# Antibody Fv against Capnocytophaga ParE: a mutation-by-mutation look at the interface

The target is ParE, a plasmid stabilization system protein from Capnocytophaga.

Target sequence: MGKKVKVTWSAVAKIQYYDTLIFWNEHNQSNEYSKKIRAKIKEASSKLSSFPKIGKERPEDREVRQIIVLSHFSLFYRIYEINEDLTEIVIVTFWDNRNDPNKLKF

Starting Fv, heavy chain (HC) then light chain (LC), each numbered sequentially from its own first residue: VH: QVQLLQGGAGLLKPSETLSLTCAVYGGNAERFFWSWIRQPPGKGLEWIGEIMMEGETNYNPSLESRISISVDTSKNQVFLRVRFVTAADTAVYFCSGLSSTPRNSLYTAIWGQGTMVTVSS VL: DIVMTQSPLSLPVTPGEPASISCRSSQSLVFNKSIIYLVWYLQKPGQAPHLLIYLGSNRASGVPGRFSGSGSGTDFTLKISRVEVEDVGVYYCMQEFRSPYTFGQGTKLEIK

Computed backbone of the complex, before any changes:
Amino acid sequence: MGKKVKVTWSAVAKIQYYDTLIFWNEHNQSNEYSKKIRAKIKEASSKLSSFPKIGKERPEDREVRQIIVLSHFSLFYRIYEINEDLTEIVIVTFWDNRNDPNKLKF
Amino acid sequence: QVQLLQGGAGLLKPSETLSLTCAVYGGNAERFFWSWIRQPPGKGLEWIGEIMMEGETNYNPSLESRISISVDTSKNQVFLRVRFVTAADTAVYFCSGLSSTPRNSLYTAIWGQGTMVTVSS
Amino acid sequence: DIVMTQSPLSLPVTPGEPASISCRSSQSLVFNKSIIYLVWYLQKPGQAPHLLIYLGSNRASGVPGRFSGSGSGTDFTLKISRVEVEDVGVYYCMQEFRSPYTFGQGTKLEIK
């Protein structure tokens, strides 16, 4: 049995993610792109479970890592070693990289 | 304007199952993620758990084995169940919804009126 | 779990005077030196909590300008510049950084 890895989301990250899905559904009048976003996010979450350190460290805070999805979306996350048997990855922000970087505060 | 109306049993005996409802009016329950929060009489707030729009749940580890949160989209209702209650589960229970609609850096949080639940001994 | 500690737990105030409530977290709630995963609620007597401040410092819709939030790292403050009688209730900080979300113990603001 290997060490368990748990991936969780902050409330802010959840809201950002859902707002993105809703935006694209309304913009496209279709849920096909939001389905693609969800599928890629599920893939990214699985990769994080297997390879917690796969994301690029941020220069400002090396404990925060970034993984990019569909060329445009960032998952920013932290890794917490809870005990010998459990690691927790917290997704702290979901961000569309095309947005104004000065608004990256939630 | 979205409004929440809570219902369900208020008085229980130990070992029974607590079942609470949160009816959603003026909006669509599938466009929010939902949380349940409780407050024992005269005490502080405790987050119980949440359910995301697509049905994924996340529970406070202190209650995880006993709790179930669900949404019935056909009835536009959110549910909480807590199995094997004890006197320690006596509290006011609140449902709360956070909007998933696009916003200019603002939260919208809506809360039900609260349901008092008493577990006798 | 992230532990949230409020002080004071009881805060009697004369109307028109300022009030300040402290909240401390057991872990940093700040991402990218600018995003603060902290909210403040007010629970008026007999009511459900309502949102006052989100992301550490942003006033929720309809919240009077006399309320302000500040802080960084693990130390956060809610200030009321001039307390009104309607501000009576219990104030809670809550972290929204990591599940399970956790509240401070509450600060009961009363008019003396």
């Amino acid at each position: 049995m290997g060490k368990k890895v748990k991936v969780t989301w902050s409330a802010v990250a959840k809201i950002q993610y859902y707002d993105t899905l809703i935006f694209w559904n309304e913009h496209n009048q279709s849920n096909e792109y939001s389905k693609k976003i969800r599928a890629k996010i599920k893939e990214a979450s699985s990769k994080l479970s297997s390879f917690p350190k796969i994301g690029k460290e941020r220069p400002e805070d090396r404990e925060v890592r970034q993984i990019i999805v569909l060329s445009h979306f960032s998952l920013f996350y932290r890794i917490y070693e809870i005990n010998e048997d459990l690691t927790e990855i917290v997704i702290v922000t979901f961000w569309d990289n095309r947005n104004d970087p000065n608004k990256l505060k939630f | 304007q979205v409004q929440l109306l809570q219902g369900g049993a208020g008085l229980l005996k130990p070992s029974e199952t607590l079942s609470l409802t949160c009816a959603v009016y003026g909006g669509n329950a599938e466009r929010f993620f939902w949380s349940w929060i409780r407050q024992p009489p005269g005490k502080g707030l405790e987050w119980i758990g949440e359910i995301m729009m697509e049905g994924e749940t996340n529970y406070n580890p202190s209650l995880e084995s006993r709790i179930s949160i669900s949404v019935d989209t056909s009835k536009n209702q959110v549910f909480l169940r807590v199995r094997f209650v004890t006197a320690a589960d006596t509290a006011v229970y609140f449902c709360s919804g956070l909007s998933s609609t696009p916003r200019n850096s603002l939260y919208t949080a809506i809360w039900g009126q609260g349901t008092m639940v008493t577990v006798s001994s | 779990d992230i532990v949230m500690t409020q002080s004071p737990l009881s805060l009697p105030v004369t109307p028109g005077e300022p009030a300040s409530i402290s909240c401390r977290s057991s872990q940093s709630l700040v991402f990218n030196k600018s995003i603060i995963y902290l909210v403040w609620y007010l629970q008026k007597p007999g009511q459900a909590p309502h949102l006052l401040i989100y992301l550490g410092s942003n006033r929720a819709s309809g919240v009077p300008g006399r309320f302000s939030g500040s802080g960084s790292g693990t130390d956060f403050t809610l200030k009321i510049s001039r307390v009104e009688v309607e501000d009576v209730g219990v104030y809670y900080c809550m972290q929204e950084f990591r599940s399970p979300y956790t509240f401070g113990q509450g600060t009961k603001l009363e008019i003396k």

The structures are model-generated and the binding effects were predicted by scoring those modelled interfaces, so nothing here was measured.

## CDR-H2 and CDR-H3 near K14 and Y18

Candidate 1 carried HC E50S, HC S99L and HC S100E. In the template, HC E50 formed a salt bridge with target K14, HC S99 only grazed I15, and HC S100 packed against Y18. The modelled interface deteriorated and the template stayed. The model did not settle on a reliable placement for this variant, so its new contacts can't be read. Serine is too short and uncharged to replace the glutamate's pairing with K14, which may be part of the cost, but the three mutations can't be separated.

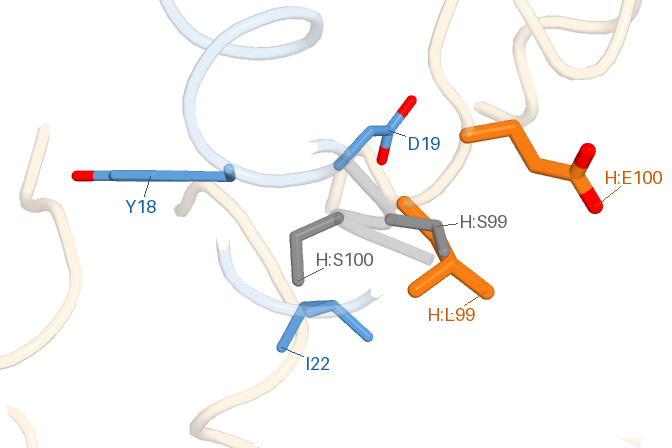
HC S100E and S99L near target Y18, D19 and I22, with the variant laid onto the earlier pose; old side chains are gray, new ones orange and target residues blue. Dashes in these pictures mark polar contacts in a single prediction; some don't hold up in repeat predictions, and the text doesn't count them.

## The light chain around A11, V12 and V92

Candidate 2 was a single mutation, LC E96Q. E96 packed on target A11 and shared a backbone-to-backbone hydrogen bond with it. The prediction was essentially unchanged, so the mutation was not kept. Q96 still packed on A11 but without the hydrogen bond, and HC S100 and HC T101 lost their contacts with Y18 and D19. A11 is small and uncharged, so the charge at LC 96 probably had little to act on there.

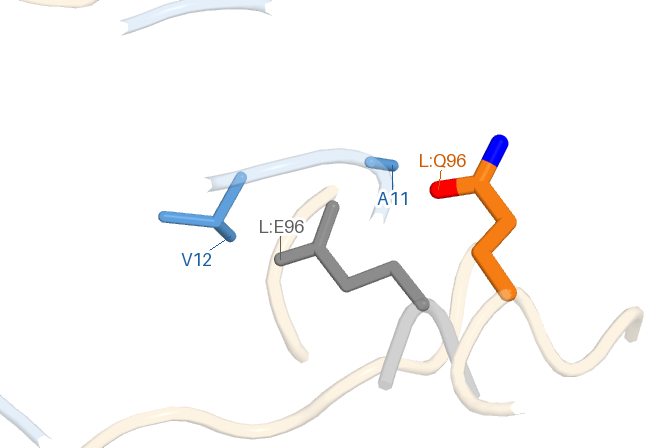
LC E96Q beside target A11 and V12.

Candidate 3 combined LC S34D, I35L and Y37K. S34 sat at the edge of target K105 and I35 packed on F106. Y37 did more: it packed on S10, V12 and V92 and hydrogen-bonded to T93 and the backbone of V92. This combination was predicted to destabilize the complex, and the template stayed. No dependable pose came out, so the cause is open. One plausible contributor is the positive charge of K37, brought to a target surface already rich in lysine.

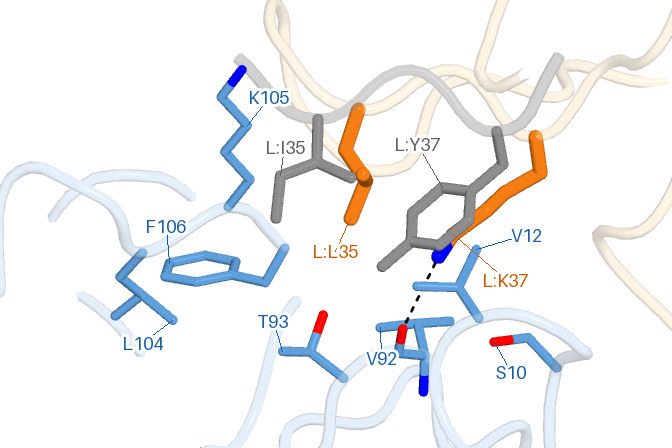
LC Y37K and I35L near target S10, V12, V92, T93, L104, K105 and F106.

## CDR-H2, CDR-H3 and LC Y37

Candidate 4 tested HC E50W alone, again at the residue paired with target K14. Predicted binding held level, and the template was retained. W50 packed on W9 and K14, and LC Y101 gained a hydrogen bond to the backbone of W9, while HC S100 and T101 lost their contacts with Y18 and D19. The large aromatic surface of tryptophan probably made up for the missing salt bridge.

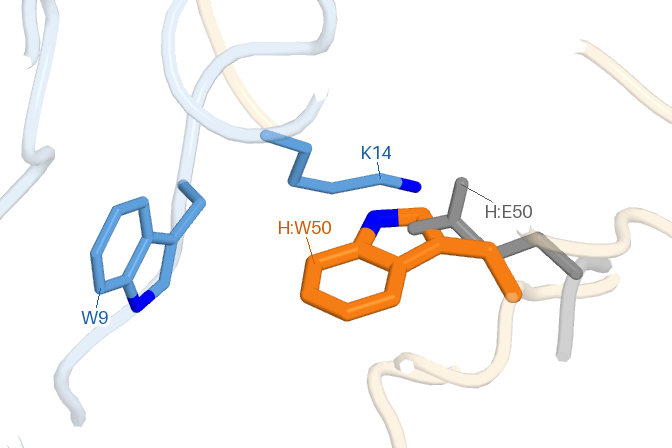
HC E50W beside target W9 and K14.

Candidate 5 joined HC R103W, LC N32I and LC Y37R. HC R103 touched target D19 only lightly, LC N32 skimmed R58 and E60, and LC Y37 had the broad contacts described above. The modelled interface deteriorated, so none of the three was carried forward. Again the pose was too uncertain to interpret. Arginine at LC 37 raises the same charge concern as lysine did, though the other two mutations could equally be to blame.

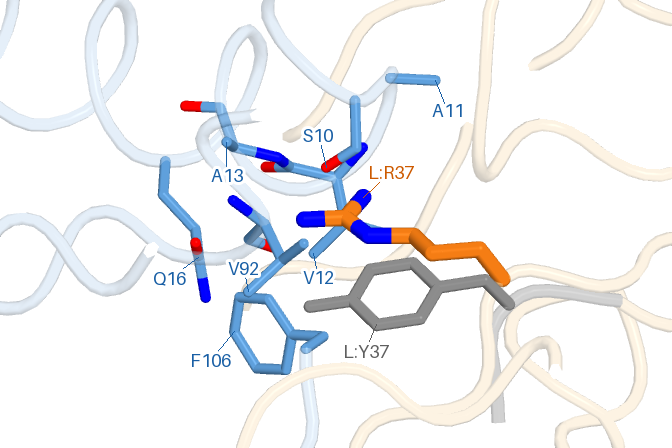
LC Y37R near target S10, A11, V12, A13, Q16, V92 and F106, with the variant laid onto the earlier pose.

Candidate 6 carried HC S105F, HC Y107F and LC Y37W. HC S105 had no steady contact, HC Y107 packed on target I15, and LC Y37 was the same well-connected tyrosine. The candidate scored level with the template, which stayed in place. The binder shifted on the target: F107 now packed on A11, V12 and I15, F105 brushed I15, Q16 and D19, and W37 kept only S10. Contacts gained by the heavy chain, including HC M52 on W9, may have offset those lost around LC 37.

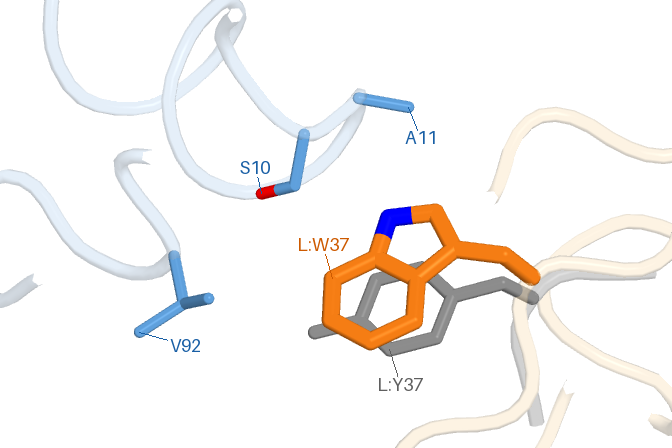
LC Y37W near target S10, A11 and V92, with the old binder laid onto the new pose.

## CDR-L1 and CDR-H1

Candidate 7 was LC Q27V, replacing a polar residue that just reached target Y80. The modelled interface improved, and V27 became part of the template. V27 itself made no steady contact. The gains were elsewhere in the loop: LC F31 packed on L104, and LC N32 hydrogen-bonded to the backbone of K103 and L104. HC M52 lost its packing on Y18. The contacts don't show how position 27 produced this.

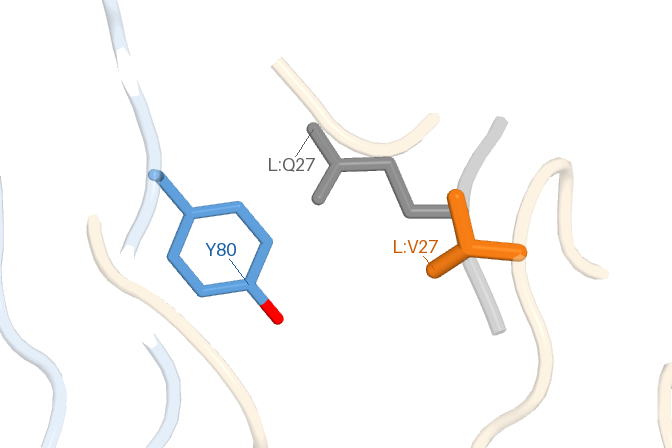
LC Q27V near target Y80.

Candidate 8 changed HC R31N, HC F33Y and LC F31H. In the updated template, HC R31 lightly touched target I22, HC F33 packed on K14, I15 and Y18, and LC F31 packed on F76, V92, T93, L104 and F106. The trio was predicted to stabilize the complex, and all three were kept. Y33 still packed on K14 and Y18, N31 made light contacts with Y18, I22 and N25, and H31 kept only F106. HC E30 now formed a salt bridge with R38, while LC N32 and Y37 lost hydrogen bonds to the target backbone. Removing arginine's positive charge from CDR-H1 may have suited this basic neighborhood, but the credit is shared.

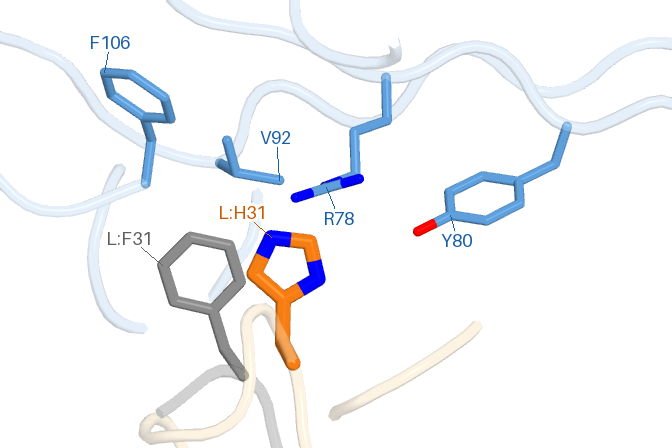
LC F31H near target R78, Y80, V92 and F106, with the old binder laid onto the new pose.

Candidate 9 brought LC S34D, Y37E and E96D. S34 had no steady contact at this stage, Y37 packed on target S10, A11 and V12, and E96 packed on A11. The modelled interface improved again, and the three mutations entered the template. E37 packed on S10 and A11 and hydrogen-bonded to the A11 backbone. D96 only skimmed A11, and D34 touched nothing steadily. HC E54 also began packing on R38 and K42. Added negative charge facing a lysine-rich target is a reasonable explanation, though no single mutation can claim it.

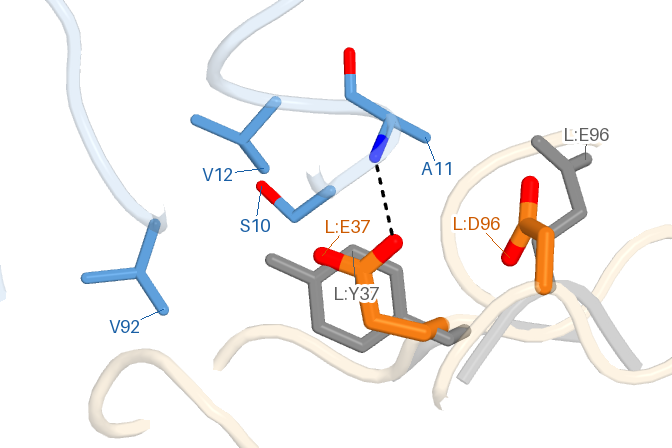
LC Y37E and E96D near target S10, A11, V12 and V92.

Candidate 10 combined HC Y33R, HC R103Y and LC D96G. HC Y33 packed on target K14 and Y18, HC R103 barely met D19, and LC D96 lightly touched A11. This was predicted to destabilize the complex strongly, and the template was left alone. No trustworthy pose emerged. Arginine at HC 33 would put a positive charge close to K14, a likely but unisolated source of trouble.

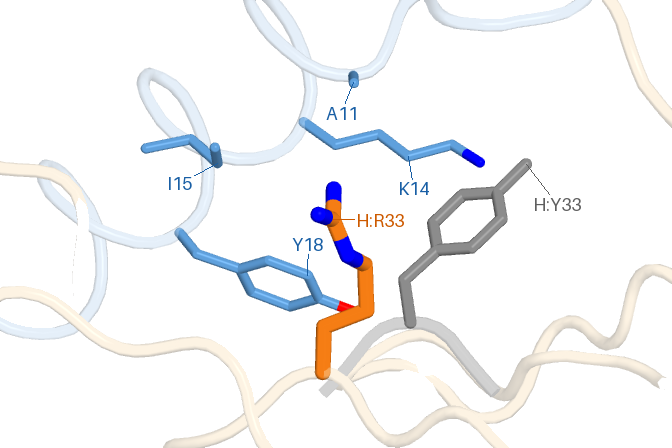
HC Y33R near target A11, K14, I15 and Y18.

## CDR-H3 against I15, with CDR-L1

Candidate 11 was HC Y107A alone, cutting back a tyrosine packed on target I15. The prediction stayed flat, and Y107 remained in the template. A107 only brushed I15, but the backbone of HC F32 gained a hydrogen bond to Y18 and LC L55 packed on A11. Those small gains may have covered the loss of the ring.

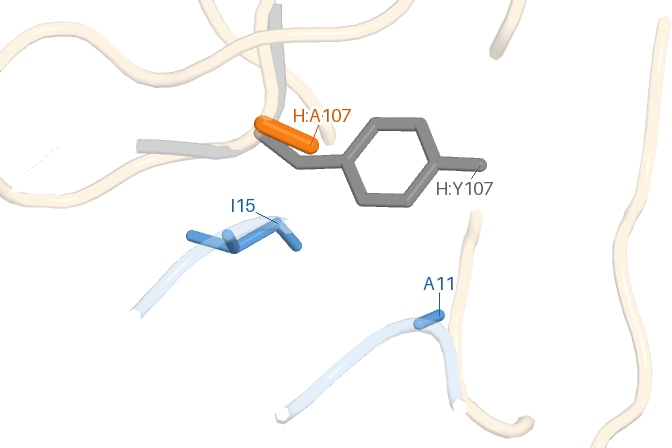
HC Y107A near target A11 and I15.

Candidate 12 grouped HC S100V, LC E37M and LC D96E. HC S100 packed on target I15 and D19, LC E37 packed on S10 and A11 with its hydrogen bond to the A11 backbone, and LC D96 grazed A11. The modelled interface deteriorated, so the template was unchanged. V100 kept I15 but not D19, M37 packed on A11 and V12, and E96 packed on A11. LC H31 gained several contacts, yet HC E54 lost its packing on R38 and K42. Methionine can't replace glutamate's charge or its hydrogen bond, which may have mattered here.

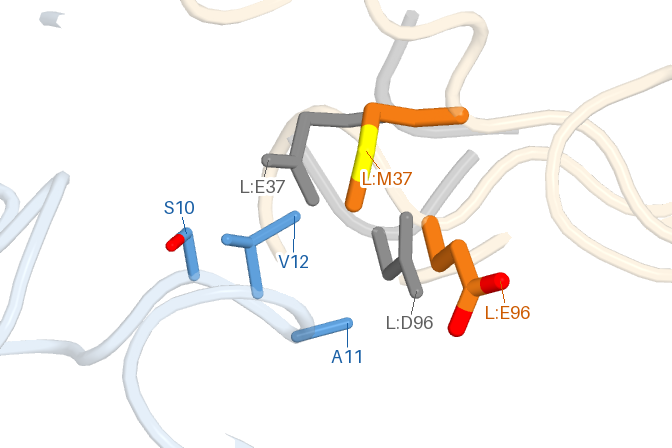
LC E37M and D96E near target S10, A11 and V12.

Candidate 13 joined HC Y33R, HC P102A and LC N32S. HC Y33 packed on target K14 and Y18, and HC P102 packed on I22. LC N32 hydrogen-bonded to T93 and to the backbone of V92 and K105, and packed on V92 and F106. The interface was predicted to be far weaker, and nothing was kept. This time the pose was readable: R33 packed on Y18 with its positive charge close to that of K14, A102 barely touched D19, and S32 kept only F106. Like-charge repulsion at K14 is a fair suspect, alongside the contacts lost at LC 32.

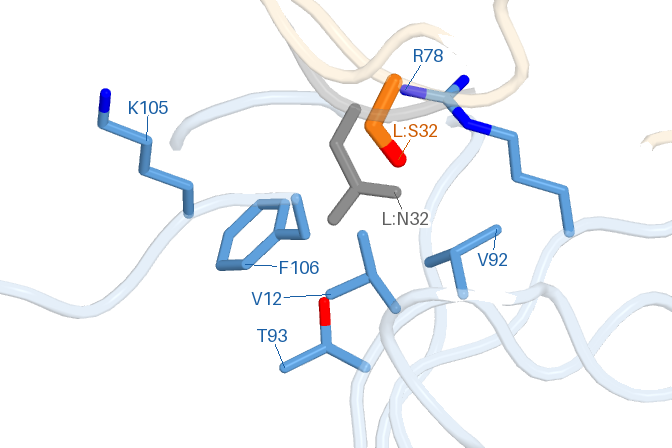
LC N32S near target V12, R78, V92, T93, K105 and F106.

## CDR-H2 facing R38, K42 and Y18

Candidate 14 paired HC M53D with HC E56L. M53 barely reached target R38, and E56 hydrogen-bonded to S45. The pair was predicted to stabilize the complex, and both mutations were adopted. D53 formed salt bridges with R38 and K42, and L56 packed on K42. HC E54 gave up its contacts with Y17 and R38, while HC M52 gained packing on K14. Placing an acid between two basic residues is the simplest explanation, though L56 came along with it.

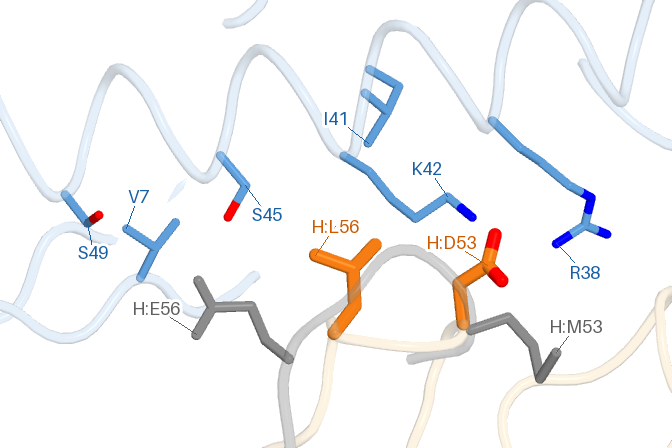
HC E56L and M53D near target V7, R38, I41, K42, S45 and S49.

Candidate 15 changed HC E30D, M52L and S105K. The backbone of E30 hydrogen-bonded to target R38, M52 packed on W9, K14 and Y17, with a backbone hydrogen bond to Y18, and S105 touched nothing steadily. The modelled interface improved, and the trio became the new template. D30 kept its backbone bond, and L52 kept M52's contacts and added packing on Y18. K105 on the heavy chain made no steady contact. HC D53 gained Y17 but lost K42. Leucine's fit among these large side chains may have helped, but the three mutations weren't separated.

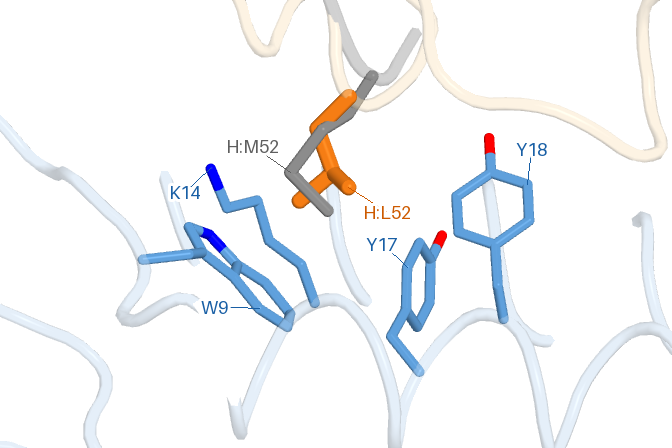
HC M52L near target W9, K14, Y17 and Y18.

That last template was the best design overall, with a predicted interface far better than the starting one.

Final Fv, heavy chain then light chain: VH: QVQLLQGGAGLLKPSETLSLTCAVYGGNADNFYWSWIRQPPGKGLEWIGEILDEGLTNYNPSLESRISISVDTSKNQVFLRVRFVTAADTAVYFCSGLSSTPRNKLYTAIWGQGTMVTVSS VL: DIVMTQSPLSLPVTPGEPASISCRSSVSLVHNKDIIELVWYLQKPGQAPHLLIYLGSNRASGVPGRFSGSGSGTDFTLKISRVEVEDVGVYYCMQDFRSPYTFGQGTKLEIK

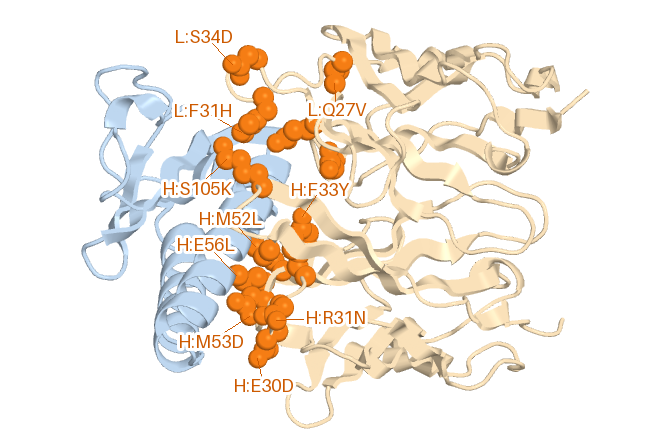
The whole final complex, with the target in pale blue, the binder in pale orange and the side chains that differ from the start as orange spheres.

## What this target wants from a binder

The predictions favor acidic side chains against the basic patches of ParE. In the final model, HC E50 pairs with target K14, HC D53 with R38, HC E54 with K42 and LC D34 with K105. HC 50 is not strictly acidic, since tryptophan alone did as well, but serine appeared in a losing group.

Between those charges, the target offers surfaces to pack on. HC L52 covers W9, K14, Y17 and Y18, and HC Y33 packs on K14 and Y18. HC Y107 packs on I15, yet trimming it to alanine cost nothing in the prediction, so that position looks flexible.

On the light chain, glutamate at 37 suits S10, A11 and V12, and N32 supplies polar contacts near K105 and F106. LC 96 tolerated glutamine, so its charge alone seems unimportant.

What to avoid is mainly positive charge at the contact surface. Arginine at HC 33 appeared in both of the steepest predicted losses, and lysine or arginine at LC 37 in two others. All of these came with companion mutations, so they are strong suspicions, and testing each one alone would be the way to settle them.